# Side-chain swaps in a minibinder against an actinomycete N-acetyltransferase domain

The site on this N-acetyltransferase domain-containing protein from Actinomycetota posed a problem of mixed chemistry. Its helices and loops interleave aromatic and aliphatic side chains with serines, acids and arginines, so a binder had to cover nonpolar surface without stranding the polar groups beside it.

Target sequence: MSEVEITVVDPEGEEARFCLSSYYAELAERFEEGFDPGESSAPDAAVFREPSGAFLVARGDGQPVGCGAIKYEADGTATIKRMWVSPRARGLGLGRRLLSELEGLARGRGIGVVRLDTNRALTEAIALYRSAGYVGIDRFNDERYAHHWFEKRL

Starting minibinder, 89 residues: DLDKVKVDKIIVARIGGIRLAILSLKYGDRRYAFALDAKNGTAIKSGYGIKLKVSFDEKYSDEELKKVIEEHKDEIIELYKKLIEEKKR

Structure prediction before any mutation:
């Protein structure tokens, strides 16, 4: 079994590009309506760089196998985005590890509330968030493809 | 079943600092999608990267990129099938 390492990377670097491409292909495949990237509220890459945020890549056997990003919001909360785990890395608890690392970044900045949203087709993500202590809340953004909004107090 | 898919749509978008073309394919109720990174010419599905034999130019228009993806649809599918077959072993 390969050891998985999680590191902060540039959101426009080759590893992040691979993960984001995998992420968007999966959305296009799984969303009931399909997915048009131009209809998504996709923030610019710079929001996932210090000081605005961070982009994490998980690597197994030297290859990207997962990612997650966090944006530090002006109201003092943080938003997690772009959570993706490769099918090649199933059964390793990687989604929870990425989520924990992102929460750690928020804690390190003194942020006590983390939020996210997801599409109802992503049943694995919904299960992960609930098991990790996220609770359902009312819509807090205008994401077109979102059906569930979650919040966790750190 | 990938041998029977038809192109549903090809969308070119700029998201998260990345220019992507998404090739959506259908067969019955089954949907498949590949994302092509316009910068490096890699077609990606399910965490597998597929290098196409054509050089991509970052300056390709959206229409040129769509044409390239459509022209290489069968190559992308064949390479993906080989990759997933190799991983089953």
């Amino acid at each position: 079994m390969s050891e998985v390492e999680i590191t902060v990377v540039d959101p426009e670097g080759e590893e992040a590009r691979f993960c984001l491409s995998s992420y968007y292909a999966e959305l296009a495949e799984r969303f009931e309506e399909g997915f048009d990237p131009g209809e998504s509220s996709a923030p610019d890459a710079a929001v996932f760089r210090e000081p605005s945020g961070a982009f994490l890549v998980a690597r197994g056997d030297g290859q990207p196998v997962g990612c997650g990003a966090i944006k530090y919001e002006a109201d003092g909360t943080a938003t997690i985005k772009r959570m993706w785990v490769s099918p090649r890395a199933r059964g390793l608890g990687l989604g929870r590890r990425l989520l924990s690392e992102l929460e750690g970044l928020a804690r390190g900045r003194g942020i006590g509330v983390v939020r996210l949203d997801t599409n109802r087709a992503l049943t694995e993500a919904i299960a992960l968030y609930r098991s990790a202590g996220y609770v359902g809340i009312d819509r807090f953004n205008d994401e077109r493809y979102a059906h569930h909004w979650f919040e966790k107090r750190l | 079943d990938l041998d029977k898919v038809k192109v549903d749509k090809i969308i070119v978008a700029r998201i998260g600092g990345i220019r992507l073309a998404i090739l959506s394919l259908k067969y019955g109720d089954r949907r498949y999608a590949f994302a092509l990174d316009a910068k490096n010419g890699t077609a990606i599905k399910s965490g597998y990267g597929i290098k196409l034999k054509v050089s991509f130019d970052e300056k390709y228009s959206d229409e040129e990129l769509k044409k390239v993806i459509e022209e290489h649809k069968d190559e992308i599918i064949e390479l993906y099938k080989k990759l997933i077959e190799e991983k089953k072993r």

All structures and outcomes below were computed, and none was measured experimentally. Every swap was made in the binder.

## Round 1: Tyr32Lys and Ala35Asn

With Tyr32Lys and Ala35Asn, predicted binding fell behind the running best, initially the starting design. On binder strand 3, Asn35 kept alanine's contact with target Ser21 and added a hydrogen bond to Ser22, while Lys32, like tyrosine, only grazed target Glu29. Binder Asp37 lost its salt bridge to target Arg17, which may have outweighed the new bond.

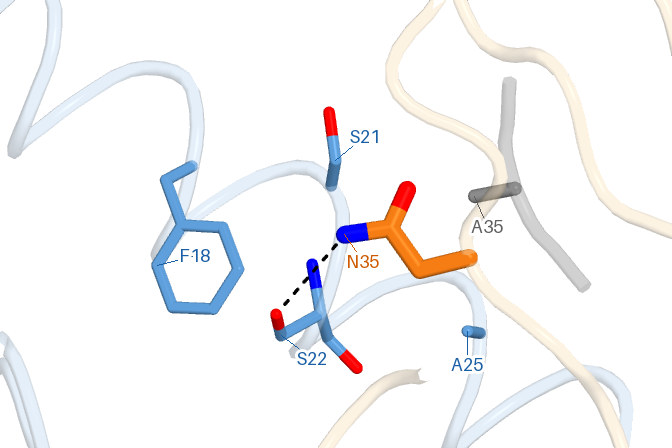
Ala35Asn beside target Ser21 and Ser22, with the old side chain gray, the new one orange and target residues blue. In every panel, a dashed line is a polar contact in that particular model; the text counts only contacts that most of the models share.

## Round 2: Ala35Leu and Ile44Gln

For Ala35Leu with Ile44Gln, the computed verdict was a large loss. Leu35 extended its reach to target Tyr24. Ile44, on binder strand 4, had rested against target Phe18, Ser21 and Ser22; glutamine stayed there and hydrogen-bonded to Ser22 and the Phe18 backbone. Those bonds may not have repaid the cost of stripping water from an amide.

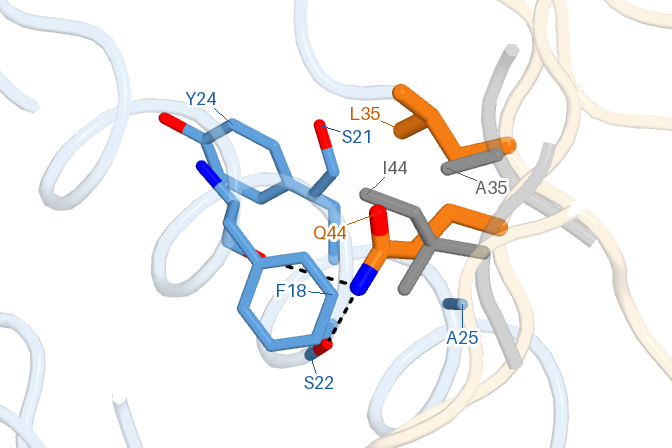
Ile44Gln and Ala35Leu with target Phe18, Ser21, Ser22 and Tyr24.

## Round 3: Ala13Ser and Gly16Asp

The predicted affinity of the Ala13Ser, Gly16Asp variant increased, and it became the running best. On binder strand 1, Ser13 retained contact with target Pro37 and added a hydrogen bond to the Gly38 backbone. Binder loop residue Gly16 had only skimmed the surface, whereas aspartate lay against target Leu20, Tyr24 and Ala45, hydrogen-bonded to Tyr24 and formed a salt bridge with Arg82. Both swaps found polar partners while preserving nonpolar contact, so either could have contributed.

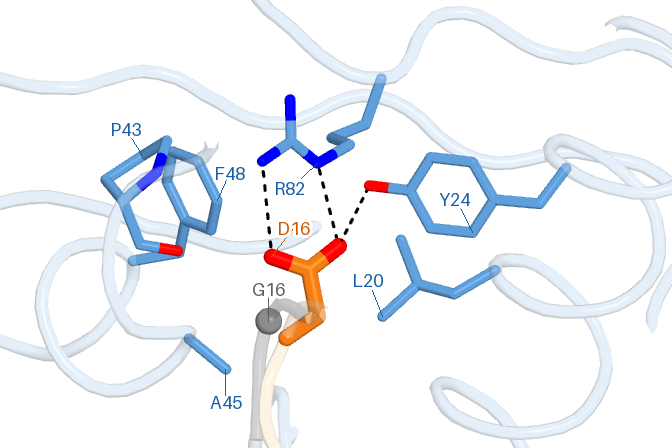
Gly16Asp among target Leu20, Tyr24, Ala45 and Arg82.

## Round 4: Leu20Gln and Ser46Leu

Carrying Leu20Gln and Ser46Leu, the binder was predicted to be much weaker than the running best. Gln20, on binder strand 2, still met target Tyr24 and hydrogen-bonded to Ser21. Binder loop residue Ser46 had contacted target Ser22 and Pro87 and hydrogen-bonded to Glu26 and Trp84. Leucine cannot make such side-chain bonds and merely brushed Ser86 and Pro87. Binder Asp16 also lost its hold on target Tyr24.

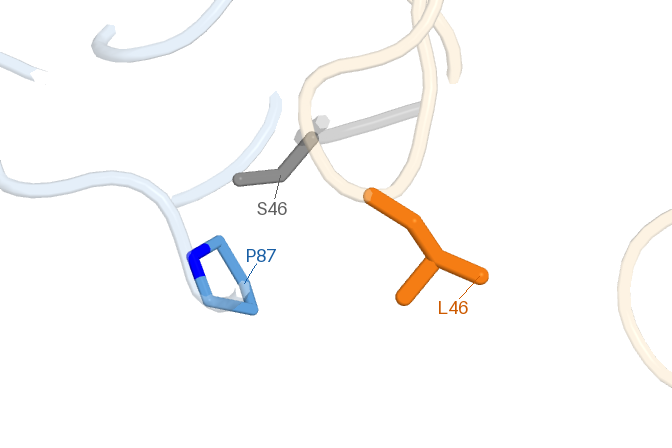
Ser46Leu near target Pro87, with the old binder laid onto the new pose.

## Round 5: Ala33Lys and Ile44Met

Introducing Ala33Lys and Ile44Met left modeled binding essentially unchanged, and neither was kept. Met44 covered target Phe18, Ser21 and Ser22 as isoleucine had, suggesting that another nonpolar shape could serve. Lys33, on binder strand 3, gave up alanine's contacts with target Glu29 but hydrogen-bonded to the Ala28 backbone.

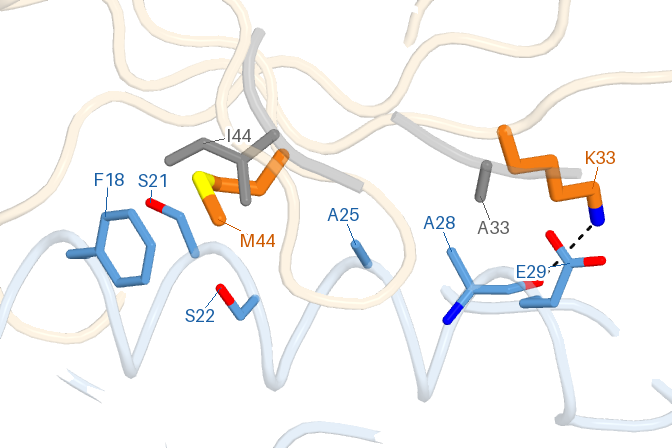
Ile44Met and Ala33Lys with target Phe18, Ser21, Ser22, Ala28 and Glu29.

## Round 6: Arg31Phe and Gly47Ala

Modeled together, Arg31Phe and Gly47Ala appeared to impair binding severely. Arg31, on binder strand 3, had leaned on target Glu29 and hydrogen-bonded to the backbone of target Phe31; phenylalanine kept only a glancing contact with Glu29. Ala47 lacked glycine's backbone hydrogen bond to target Ser22, perhaps because this binder loop had little room for a methyl group.

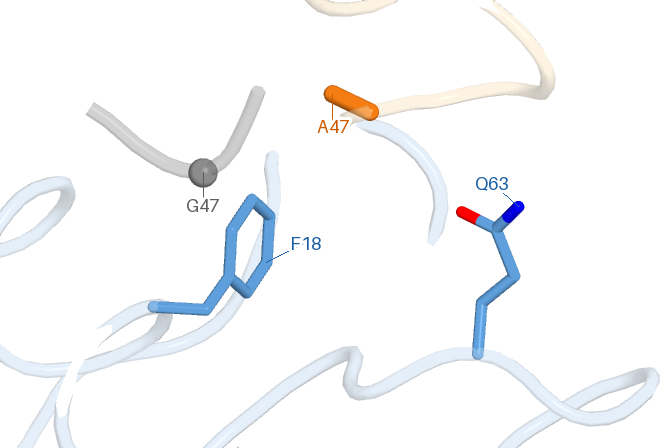
Gly47Ala near target Phe18, with the old binder laid onto the new pose.

## Round 7: Ile18Leu and Ile44Val

Ile18Leu with Ile44Val came out ahead in the prediction and became the running best. Leu18, on binder strand 2, still met target Arg17 and Leu20, and Val44 still covered target Phe18, Ser21 and Ser22. Binder Asp16 gained closer contact with target Arg82. A subtly better fit was plausible, but the contacts explained little.

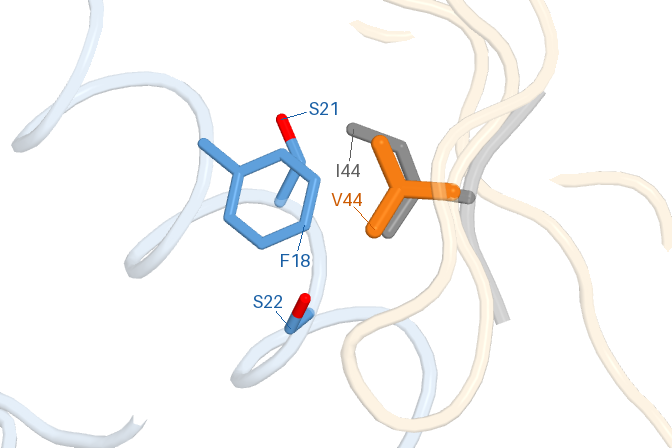
Ile44Val against target Phe18, Ser21 and Ser22.

## Round 8: Ala33Leu and Val44Gln

The computed verdict on Ala33Leu with Val44Gln was a heavy loss. Leu33 shifted from target Ala25 to Ala28 and dropped a backbone hydrogen bond to Glu29, while binder Arg31 lost its bonds to the target backbone. Gln44 kept valine's neighbors and again hydrogen-bonded to target Ser22. Two setbacks with different partner swaps cast suspicion on glutamine here.

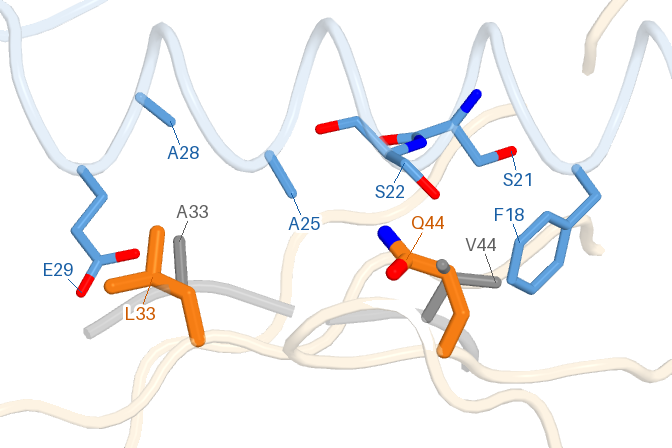
Val44Gln and Ala33Leu with target Phe18, Ser22, Ala25, Ala28 and Glu29.

## Round 9: Ser13Thr and Arg31Tyr

The Ser13Thr, Arg31Tyr variant maintained its predicted affinity and was not adopted. Thr13 preserved the hydrogen bond to target Gly38. Tyr31 lay against target Glu29, without arginine's bonds to the target backbone. Those bonds thus seemed dispensable, pointing tentatively to Gly47Ala in round 6.

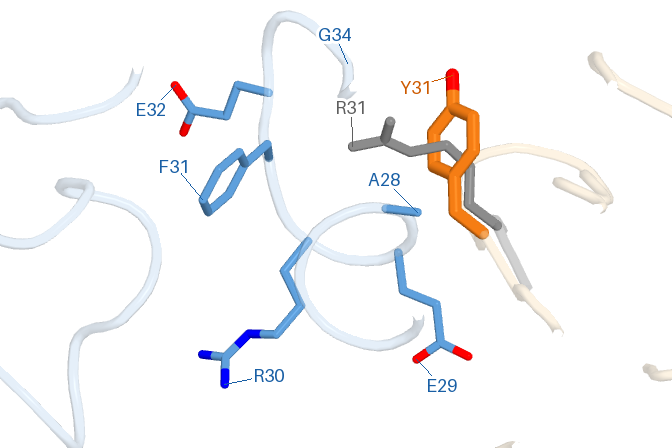
Arg31Tyr near target Glu29 and Phe31.

## Round 10: Ile15Thr and Tyr32Lys

Carrying Ile15Thr and Tyr32Lys, the design was expected to bind more weakly. Ile15, on binder strand 1, had spanned target Tyr24, Pro37 and Ala42; the smaller threonine hydrogen-bonded to Tyr24 but no longer reached Ala42. Lys32 now formed a salt bridge with target Glu29, yet binder Val44 lost its contacts. The polar gains apparently did not replace the nonpolar coverage.

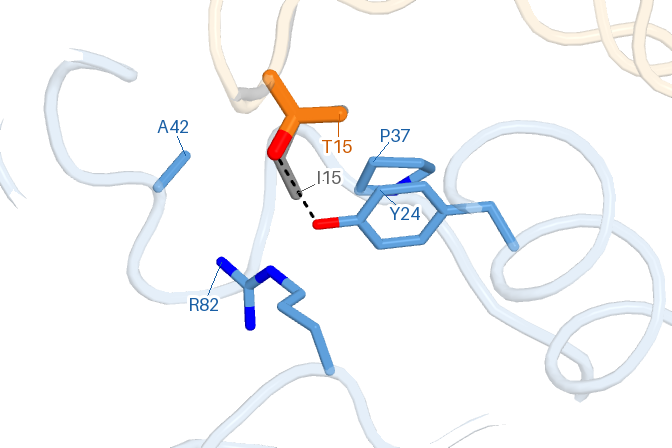
Ile15Thr among target Tyr24, Pro37 and Ala42.

## Round 11: Arg31Lys and Ser46Asp

When Arg31Lys and Ser46Asp were introduced, predicted binding hardly moved, and the running best stood. Lys31 retained the bond to the backbone of target Phe31. Asp46 stayed against target Pro87 despite approaching the like-charged Glu29, suggesting that a small polar residue suited this loop.

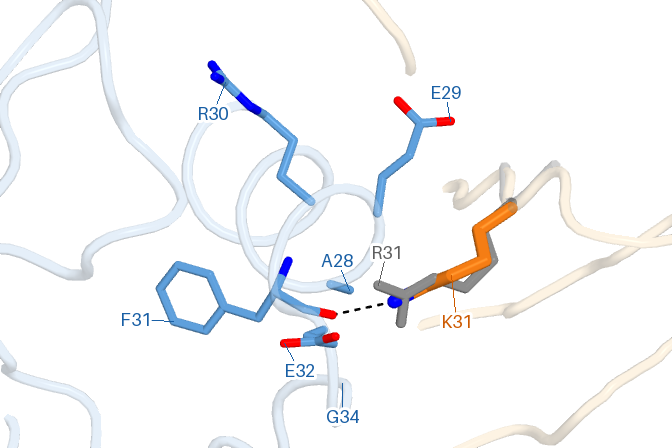
Arg31Lys near target Glu29 and Phe31.

## Round 12: Asp16Ala and Ala33Asp

In the model, Asp16Ala with Ala33Asp greatly impaired binding. Ala16 still touched target Tyr24 but forfeited the hydrogen bond to it and the salt bridge to Arg82. Asp33 hydrogen-bonded to the backbone of target Glu29, placing one acid beside another. The result fitted an anchoring role for Asp16, without isolating it.

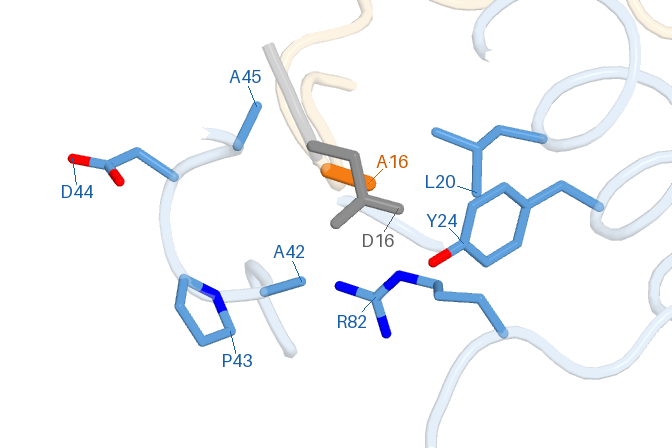
Asp16Ala among target Leu20, Tyr24 and Arg82.

## Round 13: Ser13Pro and Tyr48Ala

Ser13Pro with Tyr48Ala was predicted to trail the running best. Pro13 still met target Pro37 but had no donor for the Gly38 backbone. On binder strand 5, Tyr48 had rested against target Arg88, whereas alanine made no lasting contact. Either loss could have mattered.

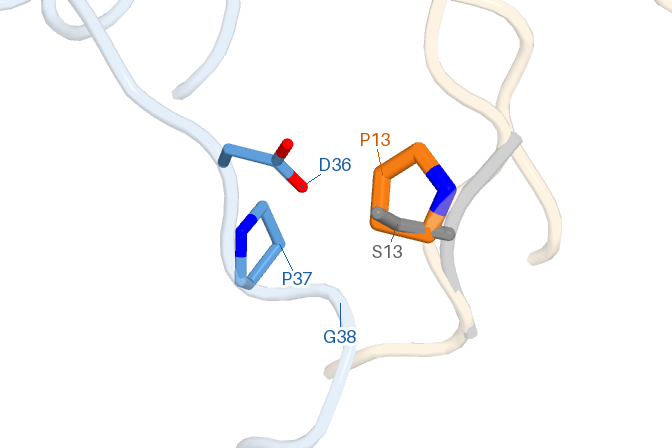
Ser13Pro beside target Pro37 and Gly38.

## Round 14: Gly17Ser and Asp37Glu

For Gly17Ser with Asp37Glu, the computed verdict was a loss. Where binder loop residue Gly17 had made only faint contact, serine hydrogen-bonded to target Glu12 and Asp44. Glu37 preserved the salt bridge to target Arg17. However, binder Asn40 lost its bond to target Glu14, and binder Ser46 left target Pro87, hinting at an unfavorable shift in seating.

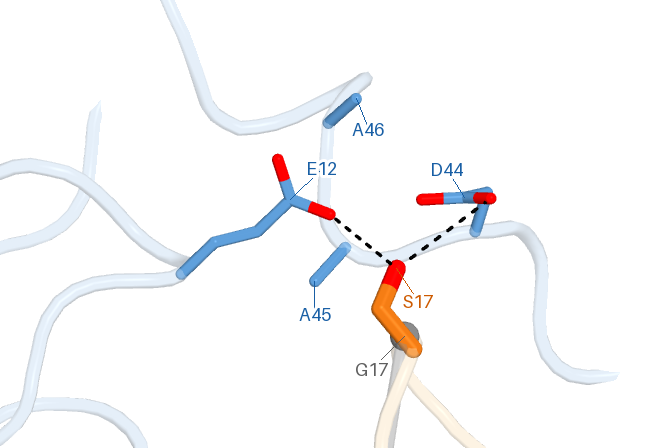
Gly17Ser near target Glu12 and Asp44.

## Round 15: Lys39Glu and Val44Ser

The predicted affinity of the Lys39Glu, Val44Ser variant decreased sharply. Glu39, in a binder loop, removed a like-charge pairing with target Arg17 but formed no salt bridge. Ser44 had no stable contact with target Phe18, Ser21 or Ser22, probably being too small and polar to cover them.

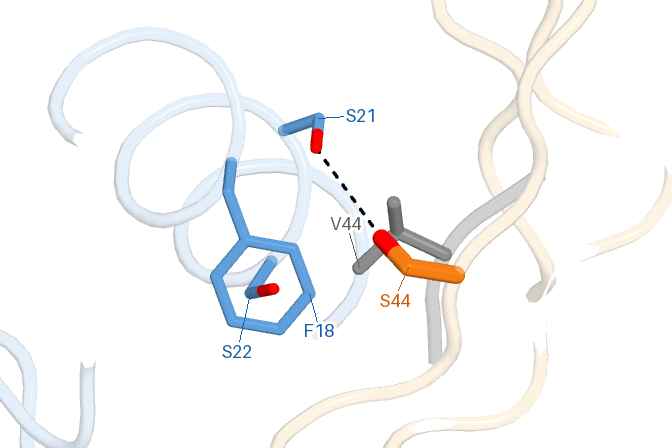
Val44Ser with target Phe18, Ser21 and Ser22.

## Round 16: Ile11Val and Ser46Val

With Ile11Val and Ser46Val, the binder was expected to be far weaker. On binder strand 1, the shorter Val11 lost target Asp36 and only grazed Phe35. Val46 left target Pro87, and binder Val44 parted from target Ser21 and Ser22. As in round 4, a nonpolar residue at binder position 46 accompanied a disturbed interface.

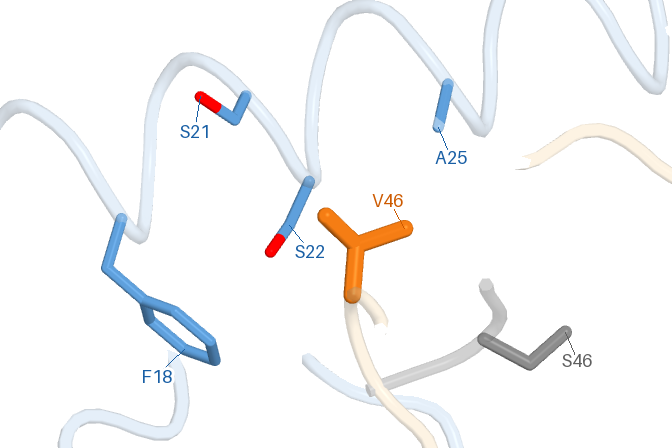
Ser46Val near target Phe18, Ser21 and Ser22, with the old binder laid onto the new pose.

## The final design

The best design overall came from round 7 and carried Ala13Ser, Gly16Asp, Ile18Leu and Ile44Val. It was predicted to bind better than the starting design, with a confidently modeled interface.

Final sequence: DLDKVKVDKIIVSRIDGLRLAILSLKYGDRRYAFALDAKNGTAVKSGYGIKLKVSFDEKYSDEELKKVIEEHKDEIIELYKKLIEEKKR

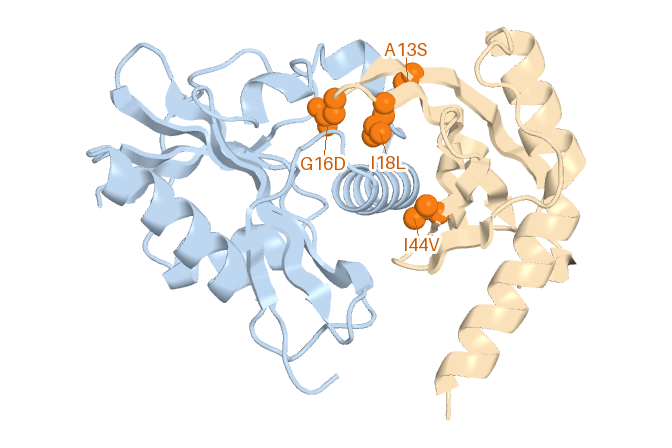
The final complex, with the target pale blue, the binder pale orange and side chains that differ from the start as orange spheres.

## What the target wanted from a binder

Because swaps came in pairs, each preference remained an inference. The predictions favored a nonpolar residue at binder position 44, over target Phe18, Ser21 and Ser22, with valine, isoleucine and methionine all accommodated. They also favored binder Asp16 engaging target Tyr24 and Arg82, and serine or threonine at position 13 bonding to target Gly38. Aliphatic binder residues at 11, 15, 18 and 20 supplied surrounding contact, while binder Asp37 and Tyr48 met target Arg17 and Arg88, respectively.

Elsewhere on the binder, the predictions favored alanine at 35, a small polar residue at 46 and glycine at 17 and 47. Position 31 tolerated arginine, lysine or tyrosine, and 33 alanine or lysine. The choices to avoid were glutamine or serine at 44, leucine or valine at 46 and, more tentatively, lysine at 32. Extra hydrogen bonds were a poor guide to predicted binding when they came at the expense of nonpolar coverage.